Student: What is the target?

Tutor: It is CysQ, a 3'(2'),5'-bisphosphate nucleotidase from Hyphomicrobiales, possibly just one domain. The site spans helices carrying Ser42, Cys46, Trp65 and Ala69, and loops carrying Asp52, Tyr91, Arg94 and Phe102. Every structure and binding effect here is computed, not measured.

Student: The target sequence is: MQVRPQPKTGLTVIASRSHMSDETRDLIAGLPVERLVSAGSSLKFCRLAAGDADLYPRLGRTMEWDTAAGDAVLRAAGGSVETLDGAPLAYGKRNQSHDSDFANPYFIAAGDPKILPRIR

The starting minibinder is: NLKKGLEYGNQKAKESMKEYKPEEYREMLKDFIEKNKELVEFLKAKGFEKAEKDLKKSFKEVFGEDI

This is the structural model for those sequences.
Amino acid sequence: MQVRPQPKTGLTVIASRSHMSDETRDLIAGLPVERLVSAGSSLKFCRLAAGDADLYPRLGRTMEWDTAAGDAVLRAAGGSVETLDGAPLAYGKRNQSHDSDFANPYFIAAGDPKILPRIR
Amino acid sequence: NLKKGLEYGNQKAKESMKEYKPEEYREMLKDFIEKNKELVEFLKAKGFEKAEKDLKKSFKEVFGEDI
């Protein structure tokens, strides 16, 4: 189980099955996106881990139990999950100033972690 | 380390879901089980046997239920 290197052509981006938010469009607007695909819930992480896609931006609220298993699978495959400001997605979060316990900030998951600096 | 990451995440999920009313917890756990079954099926279909076994084992150790 292994992520793929970032492609020389364009990125395959995974998003929700429904309409992509304006914030998500703005986030990826500067990247060479070749394909936009959808998948259910935690399977987005697994698609990255299998080398089937490159990037999963999540600009919407999730809870730690929504992401923990997929995040673990992706990291084991060589991928990475970061908050928008570049910190690793953390677990066990309590007493947060801006959201409830165990709520995730927005994040970006990548197959090849070298993609992440290109977004910032 | 996949096994450690799964155990940590599952334990935190269990702790957080137990803060809800019993009927809410039951529905959250049902949904959580379904999500983990989808992960198991994907890992099995891709031939990721070690990852599949680690996911199943972690879930059983934390929640006491098979997936």
């Amino acid at each position: 189980m292994q992520v793929r290197p970032q492609p020389k052509t364009g990125l395959t981006v995974i998003a929700s099955r429904s309409h992509m938010s304006d914030e998500t469009r703005d986030l990826i607007a500067g990247l060479p996106v070749e394909r936009l695909v959808s998948a259910g819930s935690s399977l987005k992480f697994c698609r990255l881990a299998a080398g089937d896609a490159d990037l999963y931006p999540r600009l919407g609220r999730t809870m730690e139990w929504d992401t923990a298993a997929g995040d673990a699978v992706l990291r084991a495959a060589g991928g990475s999950v970061e908050t928008l400001d570049g910190a690793p997605l953390a677990y066990g979060k309590r007493n947060q100033s801006h959201d409830s316990d165990f709520a995730n900030p927005y994040f970006i998951a990548a197959g090849d972690p070298k993609i992440l600096p290109r977004i910032r | 380390n996949l096994k450690k990451g799964l155990e940590y995440g599952n334990q935190k999920a269990k702790e957080s879901m137990k803060e809800y009313k019993p009927e809410e917890y039951r529905e959250m756990l049902k949904d959580f089980i379904e999500k983990n079954k989808e992960l198991v099926e994907f890992l099995k279909a891709k031939g990721f046997e070690k990852a599949e076994k680690d996911l199943k084992k972690s879930f059983k150790e934390v929640f006491g239920e098979d997936i």

Replacements are in the binder, and each design is compared with the incumbent, the best so far. Categorise Leu39→Ile/Lys46→Arg: affinity-enhancing, reducing or neutral? In helix 2, Leu39 touches target Ser42 and Ala69, while Lys46 pairs with target Asp52.

Tutor: Strongly affinity-enhancing, by prediction, so both replacements enter the incumbent. Ile39 adds target Cys46 to its contacts, and Arg46 keeps the salt bridge. Branched isoleucine may fit better, or arginine may pair better; their contributions cannot be separated.

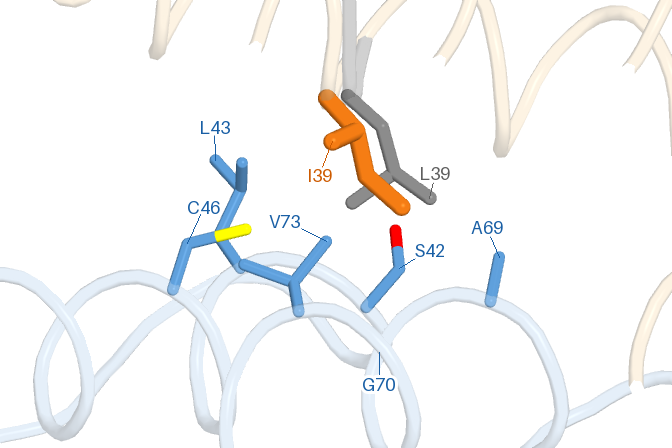
Leu39→Ile beside target Ser42, Cys46 and Ala69, with the old side chain gray, the new orange and target residues blue. The close-ups each come from a single predicted structure, whose polar contacts are dashed; some don't hold up in repeat predictions, and the text doesn't count them.

Student: Phe32, in helix 2, rests on target Trp65, and Arg46 pairs with target Asp52. Would Phe32→Met/Arg46→Asp compromise the hold?

Tutor: Yes, severely, the prediction says. Met32 still meets Trp65, but Asp46 has no lasting contact. An acid cannot replace the salt bridge to another acid, which probably contributes.

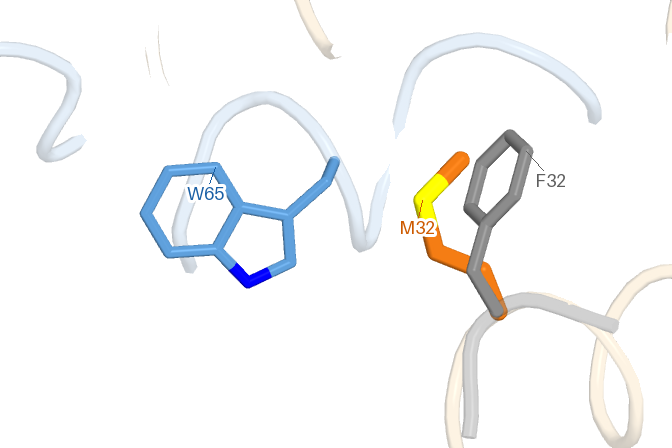
Phe32→Met beside target Trp65.

Student: Would Glu19→Met/Ile39→Leu be a step backward? Glu19, in helix 1, bridges to target Arg94 and touches Phe102; Ile39 touches target Ser42, Cys46 and Ala69.

Tutor: Yes, predicted binding worsens greatly. Met19 keeps only Phe102, so the lost charge pair may matter. Leu39 retains all those partners, so reaching Cys46 is not unique to isoleucine.

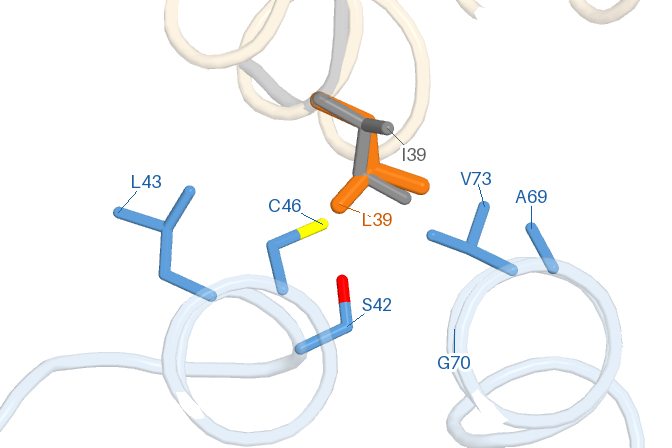
Ile39→Leu near target Ser42, Cys46 and Ala69.

Student: Loop residue Tyr20 lies against target Trp65. Where does Tyr20→Ile land relative to the incumbent?

Tutor: Far below it in predicted binding. Ile20 still touches Trp65, while binder Leu2 loses target Val73. A flat aromatic ring presumably suits this spot better than a compact, branched chain.

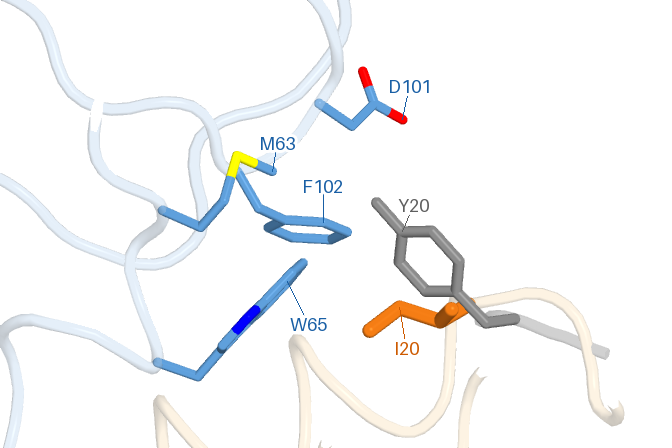
Tyr20→Ile near target Trp65, Asp101 and Phe102.

Student: What happens with Leu6→Met/Lys35→Tyr? Leu6, in helix 1, contacts target Ala72; Lys35, in helix 2, pairs with target Asp66.

Tutor: Binding is expected to deteriorate sharply. Met6 only grazes target Val73, and Tyr35 trades the salt bridge for contact with target Ser42. Either change could be responsible.

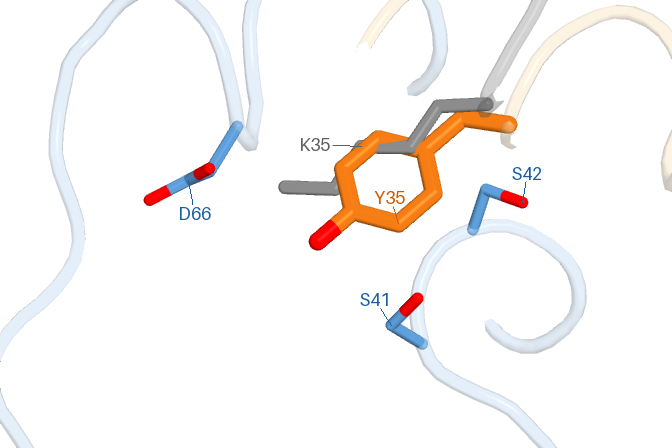
Lys35→Tyr near target Ser41, Ser42 and Asp66.

Student: What is your estimate for Glu19→Ser/Leu43→Glu: stronger, weaker or preserved binding? Glu19 meets target Arg94 and Phe102; Leu43, in helix 2, brushes target Met1.

Tutor: Much weaker, by this estimate. No reliable bound arrangement emerges, so contacts cannot explain it. Removing a salt bridge and charging a hydrophobic position are both plausible costs.

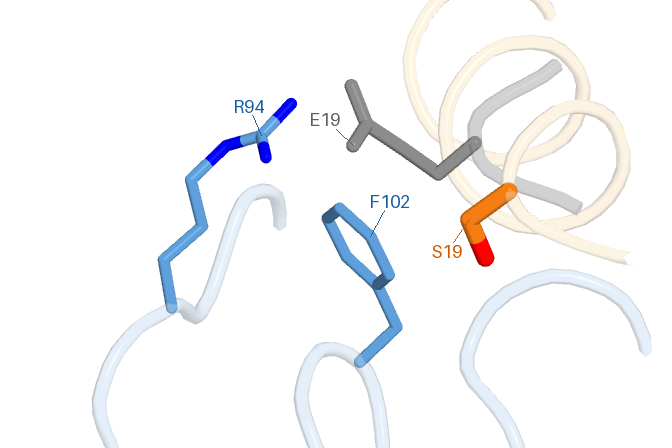
Glu19→Ser near target Arg94 and Phe102.

Student: Leu6 sits on target Ala72, and Phe32 on target Trp65. How would you categorise Leu6→Gly/Phe32→Leu?

Tutor: As strongly affinity-reducing in the model, again without a trustworthy placement. Glycine removes a side chain and tends to loosen helices, while leucine lacks the ring; either might hurt.

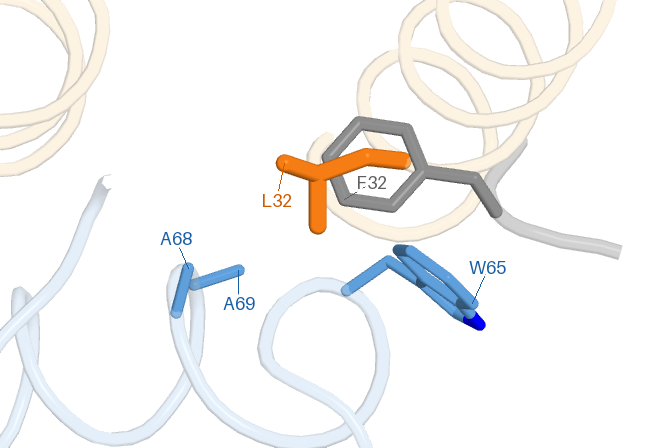
Phe32→Leu near target Trp65, Ala68 and Ala69.

Student: Would Tyr20→Leu/Arg46→Tyr compromise the hold? The old residues meet target Trp65 and Asp52, respectively.

Tutor: Yes, the predicted hold is far weaker. Leu20 scarcely reaches Trp65. Tyr46 touches target Ala50 and hydrogen-bonds to Asp52, but lacks the positive charge. Losing the ring at binder position 20 could be enough, judging from isoleucine there.

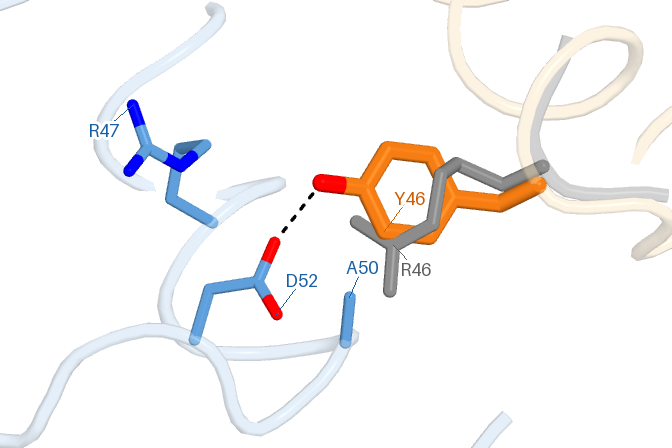
Arg46→Tyr near target Arg47, Ala50 and Asp52.

Student: Ser16, in helix 1, lies against target Trp65 and Phe102. Would Ser16→Ala be a step backward?

Tutor: No, a large predicted step forward, and it joins the incumbent. Ala16 has the same partners. Alanine favors helices and probably suits these aromatic neighbors better than a hydroxyl does.

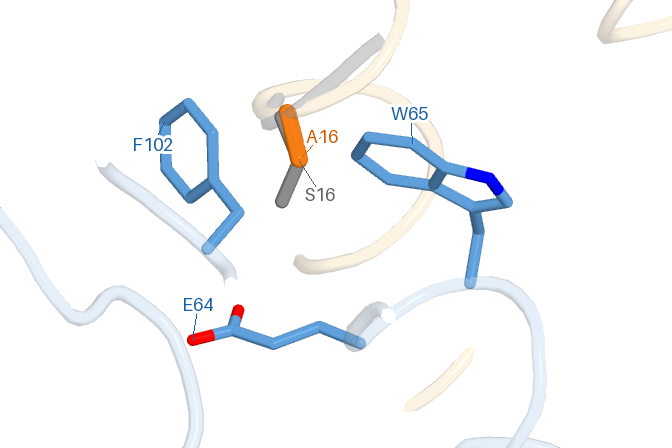
Ser16→Ala beside target Trp65 and Phe102.

Student: Where does Met17→Pro land? Met17, also in helix 1, touches target Trp65.

Tutor: Far below the incumbent, by prediction, with no dependable bound structure. Proline lacks a backbone amide hydrogen and may distort the helix, besides removing methionine's contact.

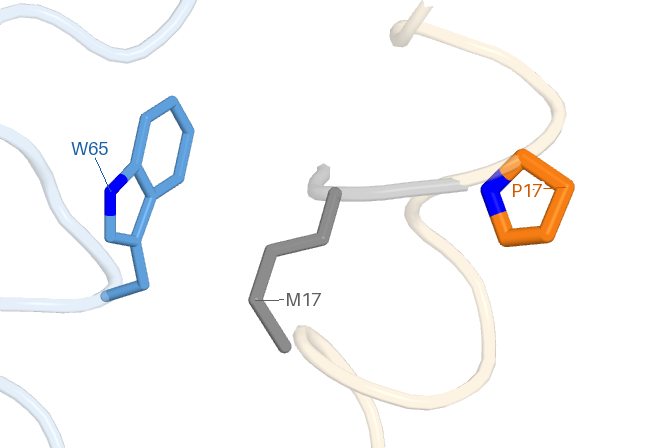
Met17→Pro near target Trp65, with the variant overlaid on the earlier design's pose.

Student: What happens with Glu19→Val/Ile39→Leu? In this incumbent, Glu19 meets target Arg94 and Phe102, and Ile39 meets target Cys46.

Tutor: Predicted binding deteriorates greatly. Val19 keeps Phe102 without the salt bridge, and Leu39 contacts target Ser42 and Ala69 instead of Cys46. With leucine again accompanying a change at 19, the blame remains unassigned.

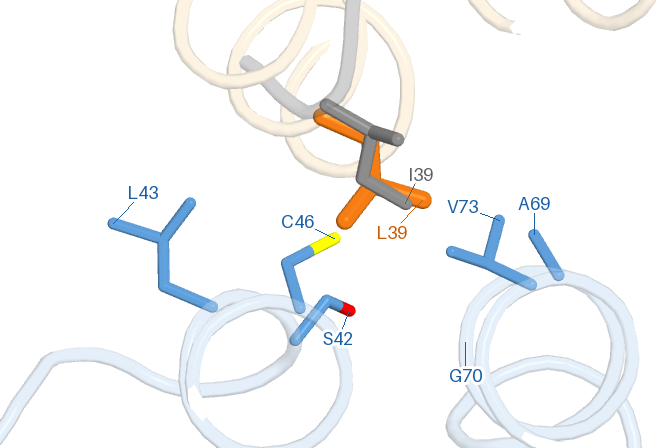
Ile39→Leu among target Ser42, Cys46 and Ala69.

Student: Does Glu19→Asp strengthen, weaken or preserve binding, starting from that same bridge to target Arg94 and contact with Phe102?

Tutor: It plainly weakens it, by this estimate. Both contacts survive, but Asp19 sits near the like charge of target Asp101, and binder Ala13 loses target Trp65. The shorter chain may position its acid less comfortably.

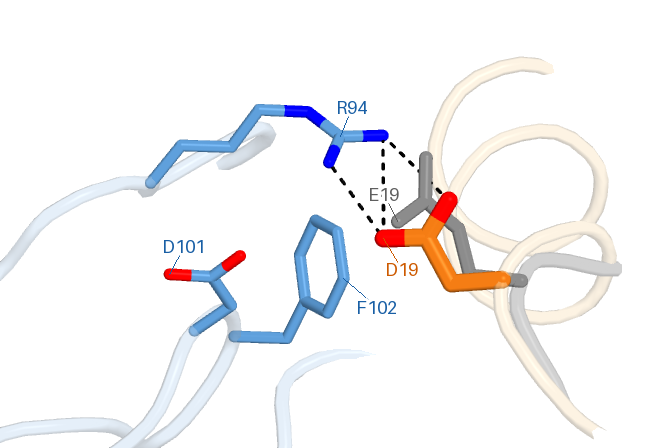
Glu19→Asp near target Arg94, Asp101 and Phe102.

Student: Categorise Glu38→Phe, where helix 2's Glu38 hydrogen-bonds to target Ser42.

Tutor: Roughly affinity-neutral in the prediction, so the incumbent stays. Phe38 only skims target Ser42 and Leu43. The hydrogen bond seems dispensable, and the ring finds little to grip.

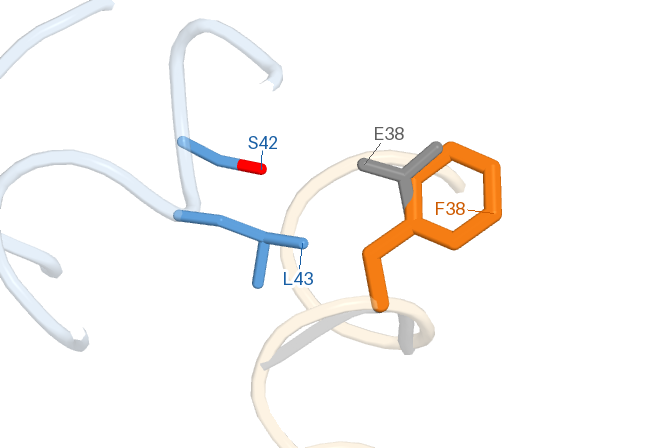
Glu38→Phe near target Ser42 and Leu43.

Student: Would Glu19→Tyr/Ala51→Ile compromise the hold? Glu19 meets target Arg94 and Phe102; Ala51, in helix 3, touches target Met1.

Tutor: Yes, badly, according to the model. Tyr19 keeps both partners, hydrogen-bonding to Arg94, and Ile51 keeps Met1. However, binder Leu2, Tyr8 and Phe48 lose contacts, suggesting that added bulk at either position shifts the fit.

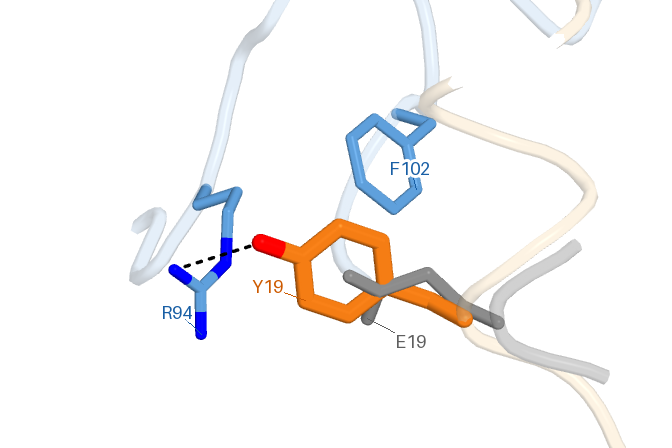
Glu19→Tyr beside target Arg94 and Phe102.

Student: Met17 touches target Trp65, while Phe42, in helix 2, covers target Leu43, Cys46, Arg47 and Ala50. Would Met17→Arg/Phe42→Met be a step backward?

Tutor: Yes, a large one in predicted binding. Arg17 finds no stable partner, and Met42 retains only Cys46. Both give up nonpolar packing, a likely shared cause.

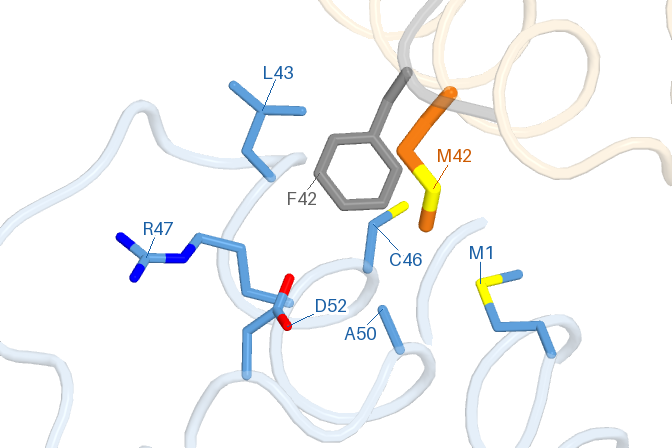
Phe42→Met near target Leu43, Cys46, Arg47 and Ala50.

Student: Where does Gly9→Asn/Ser58→Ala land? Gly9, in helix 1, hardly reaches target Ala68; Ser58, in helix 3, has no persistent target contact.

Tutor: Clearly above the incumbent in predicted binding, and both replacements carry forward. Asn9 hydrogen-bonds to Ala68's backbone and nestles against it and target Tyr91, perhaps filling a gap. Ala58 stays off the interface but might stabilize its helix, so neither gets sole credit.

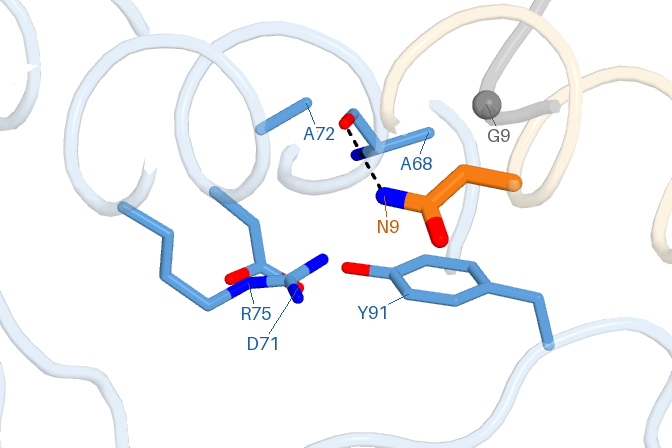
Gly9→Asn near target Ala68, Ala72 and Tyr91.

Student: Glu19 now rests against target Arg94 without a salt bridge. What happens with Glu19→Arg?

Tutor: Predicted binding stays about level, and the incumbent remains. Arg19 lies against target Arg94 and Phe102 despite the nearby like charge. Binder Ala13, Ala16 and Met17 regain target Trp65 as other contacts drop away, possibly compensating. An acid at 19 seems unnecessary in this background.

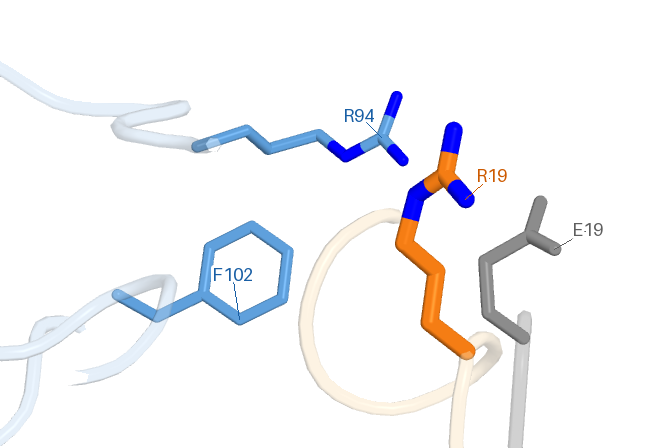
Glu19→Arg near target Arg94 and Phe102, with the old binder overlaid on the new pose.

Student: Met28, in helix 2, touches target Trp65 and Phe102. Lys35 contacts target Trp65, hydrogen-bonds to Ser41 and bridges to Asp66. What is your estimate for Met28→Gln/Lys35→Ile?

Tutor: Binding is roughly preserved, by this estimate, and the incumbent stands. Gln28 touches and hydrogen-bonds to Trp65, while Ile35 rests on target Ser42. These contacts may offset the lost salt bridge.

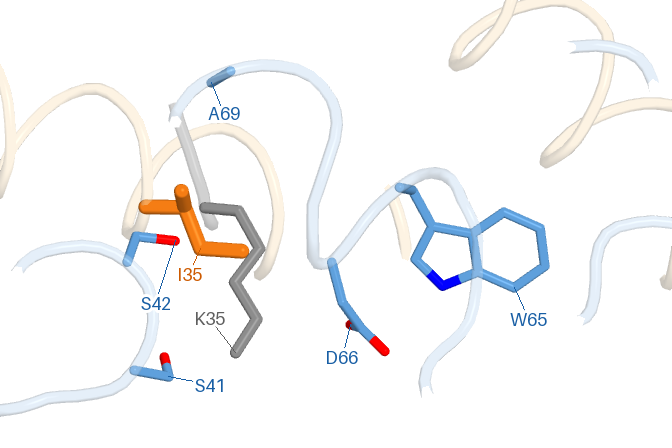
Lys35→Ile near target Ser42, Trp65 and Asp66.

Student: Which design comes out best overall?

Tutor: The one carrying Gly9→Asn/Ser16→Ala/Leu39→Ile/Lys46→Arg/Ser58→Ala, predicted to bind far better than the start, with a confidently modelled interface. Its sequence is: NLKKGLEYNNQKAKEAMKEYKPEEYREMLKDFIEKNKEIVEFLKARGFEKAEKDLKKAFKEVFGEDI

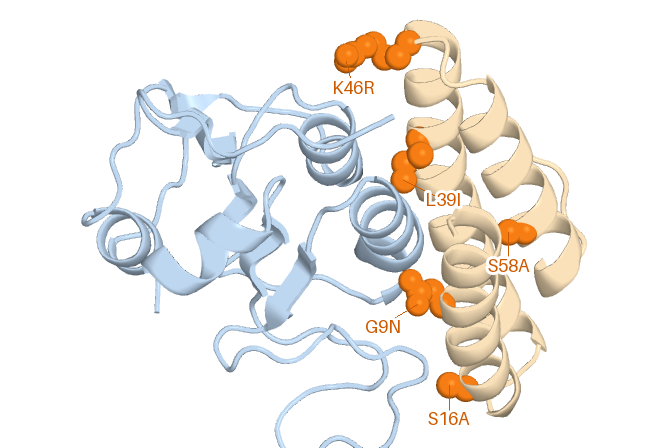
The final complex, with the target pale blue, the binder pale orange and side chains differing from the start as orange spheres.

Student: What does this target want from a binder?

Tutor: The predictions favor nonpolar packing along its helices: binder Leu2 and Leu6 around target Ala72, and binder Ile39 and Phe42 over target Cys46. Around target Trp65 and Phe102, they favor small Ala16, aromatic Tyr20 and Phe32, and Met17 on the binder. Binder Asn9 suits target Ala68's backbone, and a positive residue at binder 46 complements target Asp52. Evidence is cleanest for positions 16 and 20; most other preferences rest on paired replacements or contacts alone.

Binder position 38 tolerates phenylalanine, 28 and 35 can change together, and 19 accepts glutamate or, in the final background, arginine. The predictions argue against proline at 17, aspartate at 19 and losing the ring at 20, and more tentatively against glycine at 6, an acid at 46, or removing the rings at 32 and 42.